# Design review: a nanobody against Thermincola adenylate cyclase

Target, adenylate cyclase from Thermincola (possibly a single domain of it): MRIITSNQDVYKLALYLYELLMNQGLTKAAGMLEEVIEACWATSTEALQNHGQAFAYILQNHAEQLPETVKTAVEEAVKFIDELLNK

Starting binder, a 118-residue nanobody (VHH): QVQLVETGGGLVQAGGSLRLSCATSGFDFIFYKVGWYRQAPGKERELVASISILGRTKYADSVKGRFTISRDNAKNTISLEMNSLKPDDTAVYYCNIKNAYSGESENWGQGTQVTVSS

Modelled complex:
Amino acid sequence: MRIITSNQDVYKLALYLYELLMNQGLTKAAGMLEEVIEACWATSTEALQNHGQAFAYILQNHAEQLPETVKTAVEEAVKFIDELLNK
Amino acid sequence: QVQLVETGGGLVQAGGSLRLSCATSGFDFIFYKVGWYRQAPGKERELVASISILGRTKYADSVKGRFTISRDNAKNTISLEMNSLKPDDTAVYYCNIKNAYSGESENWGQGTQVTVSS
């Protein structure tokens, strides 16, 4: 069993990831994540979809700057979201 | 069930200070946008201060530099420190929380009276 098992795990990871990106000076990626975190979403489905899109962007563009444990958690979050929403 | 209880209101002379507190009970508080609003008799309720999920603050122009909003996610409390109070600050103050990720579900407290005398 892995570490992402609920919507709240996704949202907590986003807050942690935001601070990590800011501390690394990756302000464009942090800004994209901030917009997702700070937005109002009509449904939890929309919230999860948009968090997943931001996570995928970060993996595609900044995976090398993430600690391995963080990279794994973000990959698990994307998988969790995909399985919840598309399967 | 979500409950909001405001405390700290009262009567104070102009130039004085008060600290309002809003105790919340319920869910994971960290995913809520929070704020303080006020309503004077015969006026519409207006935003005084708010804090976003990431801690970004906003203040009404009339209170900038005098009021400070804060949140304590571990204690599920929202605070408003009010300094240099003026008679125009007299109102009922309400705390507000809003679930950002599941529609615009808002919760309001019952309000606490702040009266600033000359």

The site on the target combines helical residues (Q8, Y11, K12, L15, Y18, E34, I37, E38, S44, A47) with a loop running from A39 to T43. The binder's CDR1 sits mainly near Q8, Y11 and K12, its CDR2 covers Y18, E34, I37 and E38, and its CDR3 runs along the loop. Numbering is sequential along each chain and follows no antibody scheme.

All structures and effects on binding here are computational predictions, and none has been measured. Each variant is built on and compared with the baseline, the best design up to that point. Mutations are always in the binder.

## 1. D28E, A100P and S102T

Binder D28 rests against target Q8. A100 contacts target C40, and both A100 and S102 form backbone hydrogen bonds with target W41. Versus the baseline, this variant is predicted to be a far weaker binder, and it is set aside.

P100 keeps the alanine's contacts, but E28 only grazes Q8 and T102 loses the bond to W41. The neighboring Y101 also loses its hold on target I37 and W41. The changes on either side may unseat this tyrosine, though no mutation is tested alone.

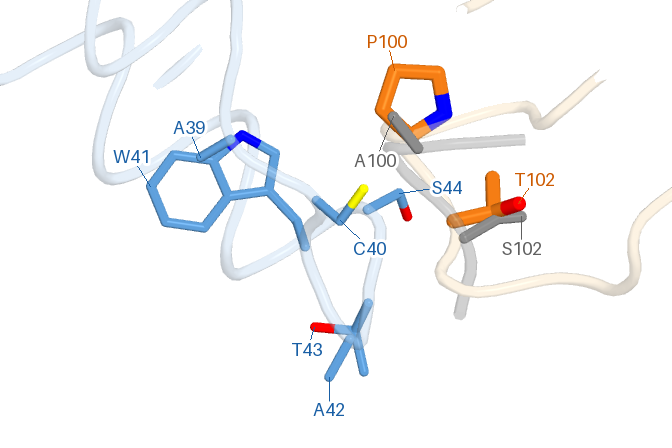
A100P and S102T beside target residues A39 to S44, with old side chains in gray, new ones in orange and the target's residues in blue. Throughout, dashed lines are the polar contacts of just the one model drawn; the text follows the consensus of the predictions, so the two can differ.

## 2. D28E and Y101R

D28 contacts target Q8. Y101 lies against target Y11, I37, W41, A47 and H51 and hydrogen-bonds to the backbones of I37 and S44. This pair is predicted to weaken affinity, so the baseline stays.

R101 keeps only Y11 and the bond to I37, while E28 brushes Q8 and K12. Binder A100 loses C40, and G103 loses its backbone bond to A42. In this setting, a flexible arginine seems to fill the space less well than an aromatic ring.

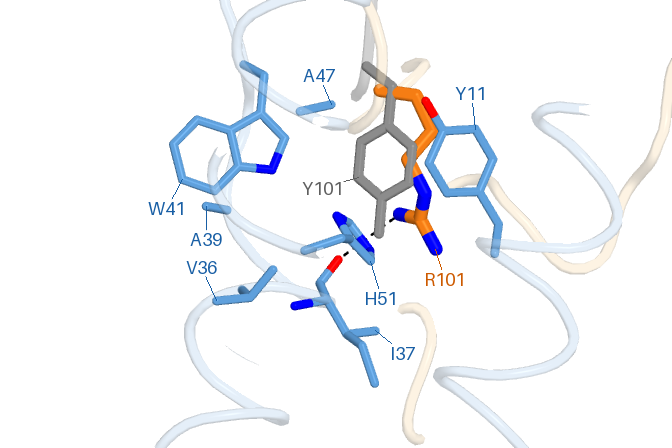
Y101R among target residues including Y11, I37, W41, A47 and H51.

## 3. Y101R

This variant isolates the change to the tyrosine that spans target Y11, I37, W41, A47 and H51. Here Y101R lowers predicted binding and is not kept.

R101 merely skims target W41, A42 and T43. Binder A100 loses C40, and G103 loses its backbone bonds to W41 and A42. In the starting design, the ring appears to hold the rest of CDR3 against the target loop.

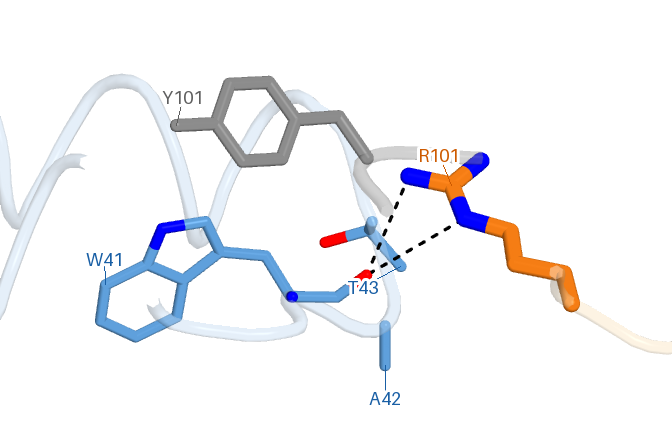
Y101R near target W41, A42 and T43, with the old binder laid onto the new pose.

## 4. I30P, F31L and Y101R

In CDR1, I30 contacts target K12 and F31 contacts Q8 and Y11, while Y101 has the broad footprint described above. In the modelled complex, this combination enhances affinity, and it becomes the baseline.

L31 reaches target Q8, Y11, K12 and L15, and P30 lightly touches L15. R101 now lies against Y11 and A47 and keeps the backbone bond to S44. Since Y101R alone is unfavorable, the CDR1 pair probably makes the difference. Leucine may fit the helix surface better and proline may stiffen the loop, but their effects cannot be separated.

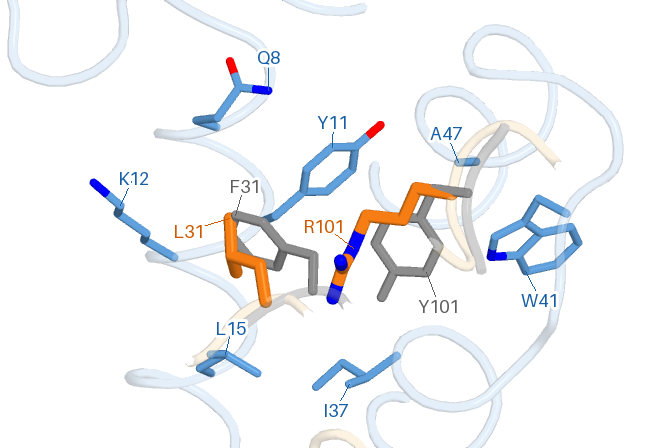
F31L and Y101R with target Q8, Y11, K12, L15, I37, W41 and A47.

## 5. S52Y and R101L

S52 hydrogen-bonds to target E38. R101 contacts target Y11 and A47, with a backbone bond to S44. Incorporating these mutations is expected to reduce affinity, and neither is carried forward.

Y52 leans on E38 without the hydrogen bond, and L101 has only a glancing contact with W41. Either loss could matter: a small hydroxyl side chain is well suited to the carboxylate, and leucine may lack the reach of arginine or tyrosine.

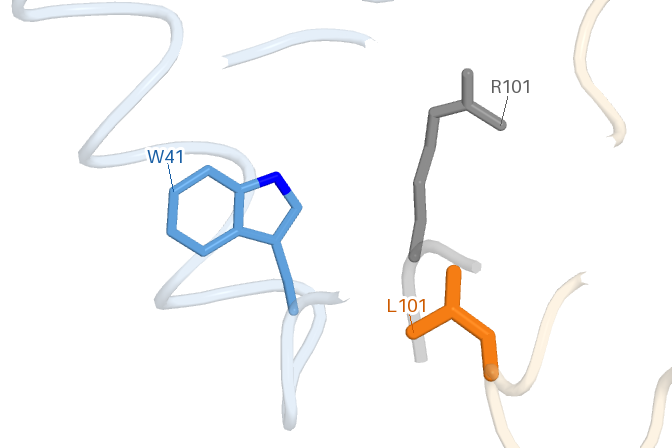
R101L near target W41, with the old binder laid onto the new pose.

## 6. A100P and S102T

A100 contacts target C40 and bonds to the W41 backbone. In this baseline, S102 only skirts target W41 to S44. For the binder carrying both mutations, the predicted association is favored over the baseline, and both are kept.

P100 retains the alanine's contacts and T102 stays peripheral, so contacts do not explain the gain. Proline and a β-branched threonine may restrict CDR3 to a useful shape. The same pair fared badly in variant 1, alongside D28E, Y101 and the original CDR1, which suggests its value depends on context.

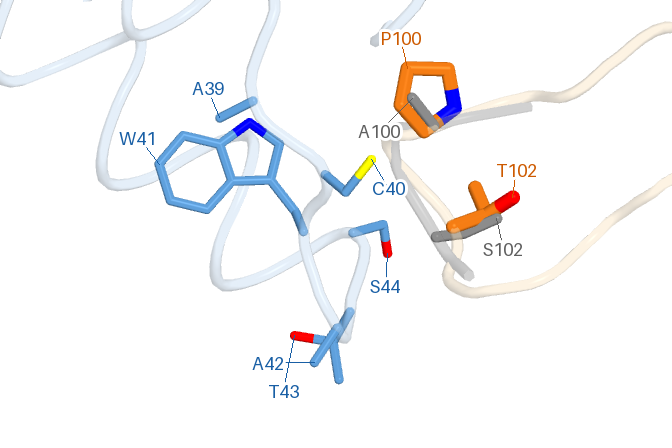
A100P and S102T along target residues A39 to S44.

## 7. L31M, K33R and L54F

L31 contacts target Y11, K12 and L15, and K33 is just within reach of C40. L54 nestles among target Y18, E34, I37 and E38, with its backbone bonded to E38. Versus the baseline, this variant is predicted to bind far more weakly and is dropped.

M31 loses L15, which F54 picks up. R33 bonds to the target backbone from I37 to A39, and binder R56 gains a salt bridge to E38. However, P100, R101 and G103 lose their backbone bonds to W41 and S44. The bulkier residues may shift the binder enough to break that CDR3 pairing.

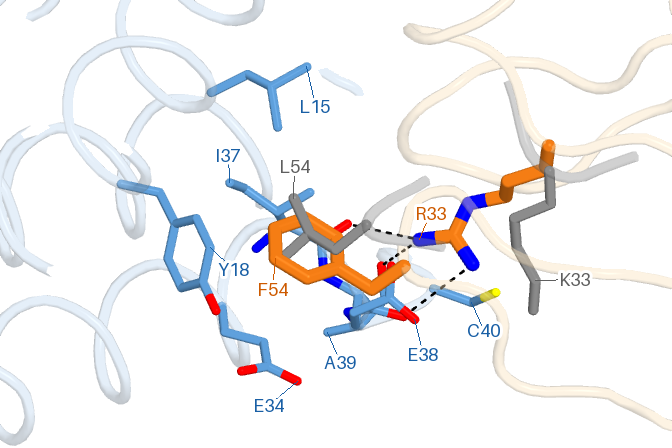
L54F and K33R with target L15, Y18, E34 and I37 to C40.

## 8. K33F and L54K

K33 has marginal contact with target C40, while L54 sits among Y18, E34, I37 and E38. These mutations are predicted to weaken affinity sharply, leaving the baseline unchanged.

The variant cannot be placed reliably on the target, so its contacts are unknown. Lysine might seem a match for the two glutamates, but it would also put a charge against Y18 and I37. The ring at position 33 could equally be responsible.

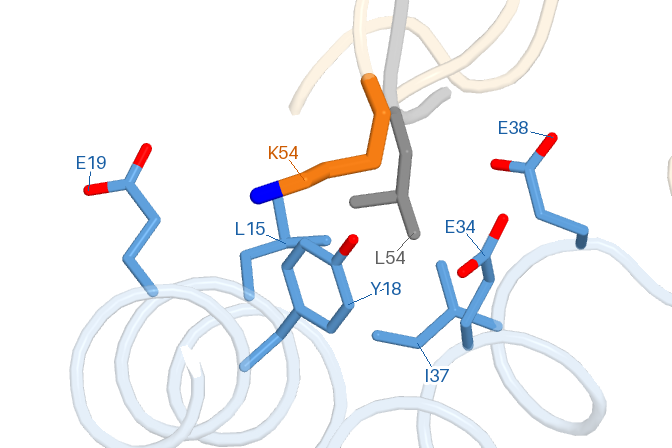
L54K near target L15, Y18, E19, E34, I37 and E38, with the variant laid onto the earlier design's pose.

## 9. V34A

Binder V34, at the end of CDR1, makes no consistent contact with the target. Here V34A raises computed binding and joins the baseline.

A34 makes no consistent contact either, so the gain appears indirect. This position usually faces the nanobody core, where a smaller side chain might let the loops settle differently.

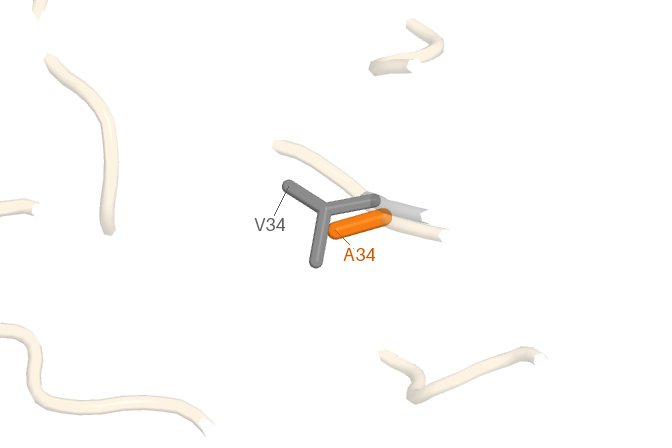
V34A, with no target residue close enough to be drawn.

## 10. D28F, S52F and R56K

In this baseline, D28 forms a salt bridge with target K12, S52 hydrogen-bonds to E38, and R56 forms a salt bridge with E34. In the modelled complex, this variant greatly reduces affinity and is not adopted.

F28 and F52 still touch K12 and E38, respectively, but without the polar bonds, and K56 has no lasting contact. Binder L54 also loses its side-chain packing against E38. Stripping polar partners from charged target residues is a plausible cause, although the share of each mutation is unknown.

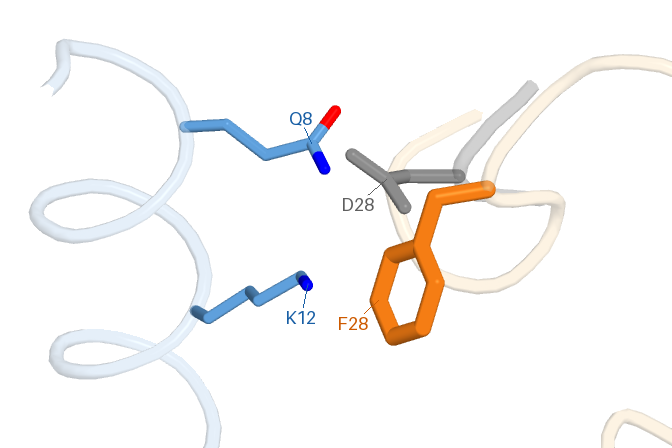
D28F beside target Q8 and K12.

## 11. P30G and L54R

P30 brushes target L15, and L54 contacts Y18, E34, I37 and E38. Incorporating this pair is expected to cut affinity substantially, so the baseline stands.

G30 still brushes L15. R54 gains a hydrogen bond to Y18 but loses I37, and it forms no salt bridge with either glutamate. The lost nonpolar contact may outweigh the new bond, and glycine may also loosen CDR1.

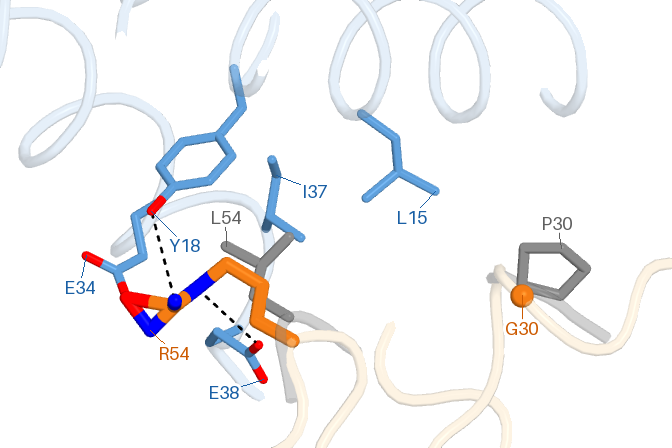
L54R and P30G with target L15, Y18, E34, I37 and E38.

## 12. L31I and L54F

L31 covers target Y11, K12 and L15, and L54 occupies the patch around Y18 and I37. For the binder carrying these mutations, the predicted association is strongly disfavored relative to the baseline, and neither is kept.

Both new residues retain the old contacts, with I31 adding Q8 and F54 adding L15. Yet binder R101 and G103 lose their backbone bonds to S44 and W41, and E104 leaves C40. Variant 7 shows similar losses, which casts suspicion on the shared L54F, though both variants also replace L31.

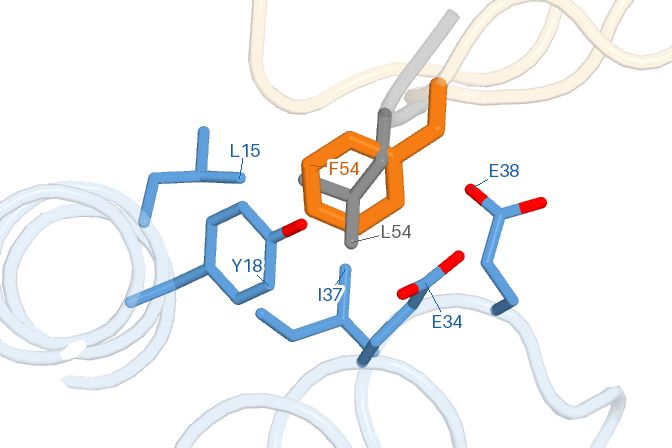
L54F among target L15, Y18, E34, I37 and E38.

## 13. L54G and T102I

L54 contacts target Y18, E34, I37 and E38, while T102 only skims W41 and A42. Versus the baseline, this variant is predicted to be a much weaker binder and is discarded.

G54 keeps only the backbone bond to E38, and I102 remains as peripheral as threonine. Binder L31 loses L15, while I53 gains it and K33 engages E38. The vacated leucine site is the likelier cause, although an effect of I102 on loop shape is possible.

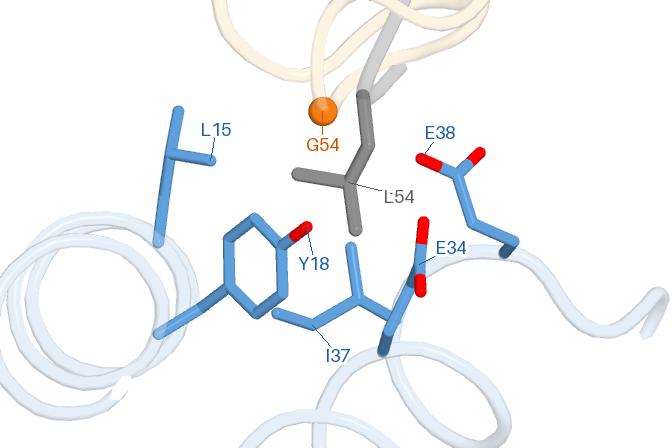
L54G facing target L15, Y18, E34, I37 and E38.

## 14. L31F and R101Y

These mutations restore two starting residues. L31 contacts target Y11, K12 and L15, and R101 contacts Y11 and A47 and bonds to S44. The double reversion is predicted to weaken affinity severely and is not retained.

No dependable binding geometry emerges. Both rings are accommodated in the starting design, so they may conflict with the changes made since. As in variant 1, Y101 here sits between P100 and T102, a possibly unfavorable combination.

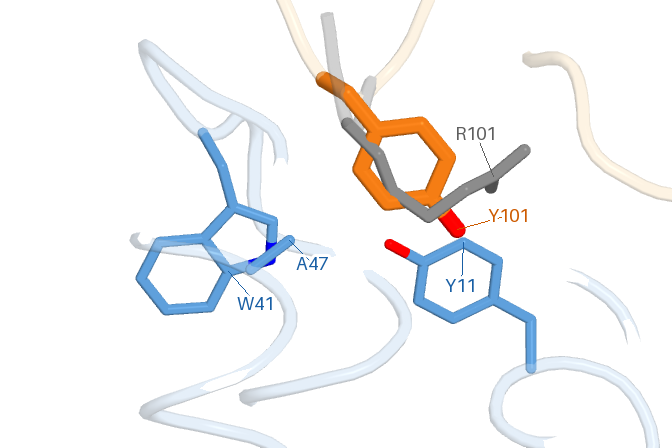
R101Y near target Y11, W41 and A47.

## 15. L31F, I53Y and P100S

L31 lies against target Y11, K12 and L15. I53 contacts I37 and bonds to E38 through its backbone, and P100 has a backbone bond with W41. Here the mutations lower predicted binding by a wide margin, and the baseline holds.

The pose is too uncertain to assign contacts. L31F is shared with variant 14, hinting that the ring no longer fits, but crowding by Y53 or a looser CDR3 could also contribute.

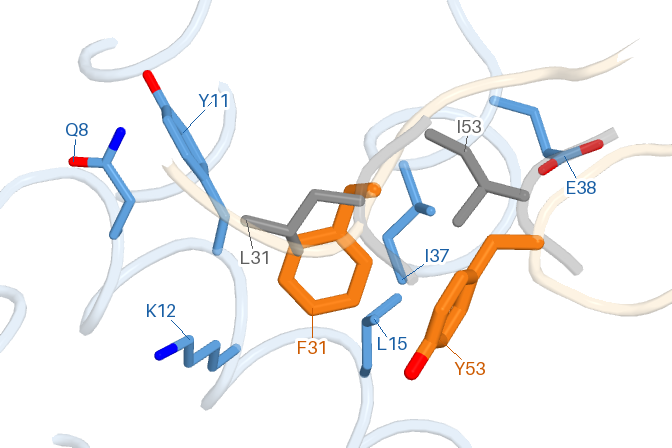
L31F and I53Y near target Q8, Y11, K12, L15, I37 and E38, with the variant laid onto the earlier design's pose.

## 16. D28Q and T102S

D28 forms a salt bridge with target K12, and T102 lightly touches W41 and A42. In the modelled complex, this variant is about neutral for affinity, so the baseline is retained.

Q28 gives up K12 and contacts Q8, while S102 behaves like threonine. Binder L31 gains Q8 and I53 gains L15. The salt bridge therefore looks dispensable, or at least easily compensated, and is unlikely to explain variant 10 on its own.

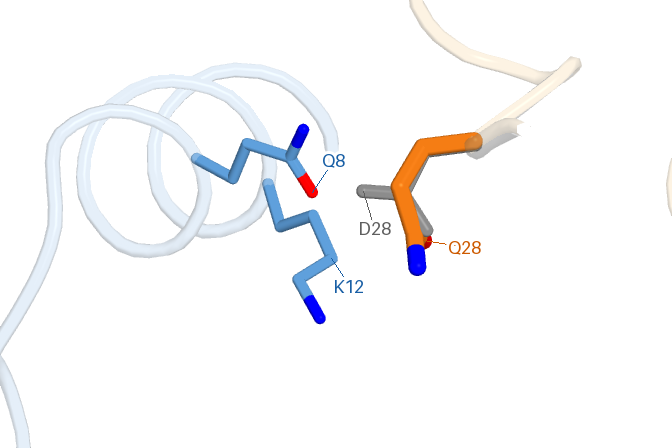
D28Q beside target Q8 and K12.

## 17. I53K, L54R and R101N

I53 and L54 both contact target I37 and bond to E38, with L54 also covering Y18 and E34. R101 contacts Y11 and A47 and bonds to S44. Incorporating these mutations is expected to reduce affinity greatly, and they are not kept.

The model finds no trustworthy placement for this binder. Charged side chains probably make poor partners for I37 despite the nearby glutamates, and asparagine may be too short to reach Y11 and A47.

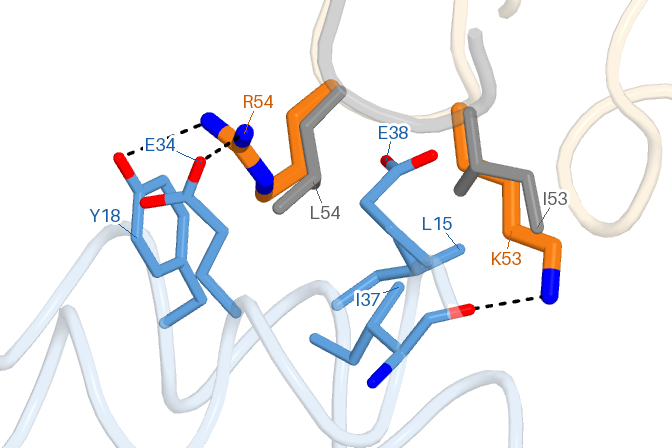
L54R and I53K near target L15, Y18, E34, I37 and E38.

## The final design and what the target wants

The best design is variant 9, which carries I30P, F31L, V34A, A100P, Y101R and S102T. It is predicted to bind far better than the starting nanobody, with a confidently modelled interface.

Final sequence: QVQLVETGGGLVQAGGSLRLSCATSGFDFPLYKAGWYRQAPGKERELVASISILGRTKYADSVKGRFTISRDNAKNTISLEMNSLKPDDTAVYYCNIKNPRTGESENWGQGTQVTVSS

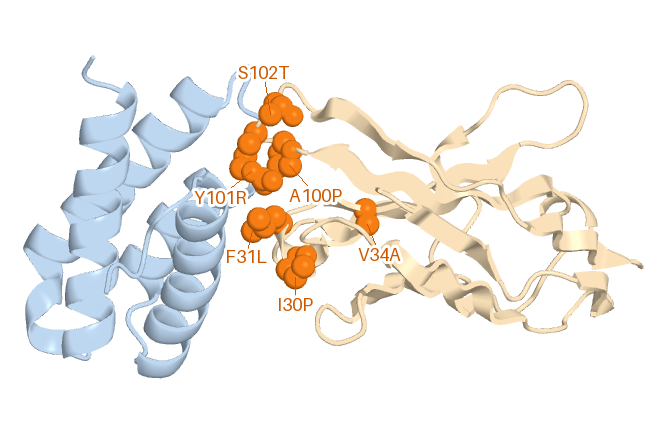
The final complex, with the target in pale blue, the binder in pale orange and side chains that differ from the start as orange spheres.

The predictions favor medium-sized aliphatic side chains against the target's helices: binder L31 on Y11, K12 and L15, I53 on I37, and L54 between Y18 and I37. Every variant that replaces L54, whether with a larger, smaller or charged residue, fares far worse, although each also carries another mutation. Around this patch, the favored designs pair target E38 with the small hydroxyl of binder S52 and the backbones of I53 and L54, and target E34 with binder R56.

Along the target loop, the predictions favor backbone pairing, with binder P100 and G103 bonded to W41 and R101 bonded to S44. Binder E104 adds a contact with C40. Arginine at 101, lying against Y11 and A47, is favored only in the company of the revised CDR1. Away from direct contact, alanine is preferred to valine at binder position 34. Positions 28 and 102 show some latitude, accepting glutamine and serine together.

The changes to avoid are aromatic rings at binder position 52, positive charges at 53 and 54, a return to phenylalanine at 31 in the final design, and added bulk that gains contacts at the expense of CDR3's backbone bonds. Most of this evidence comes from combined mutations, and the same substitution can fare differently as its neighbors change.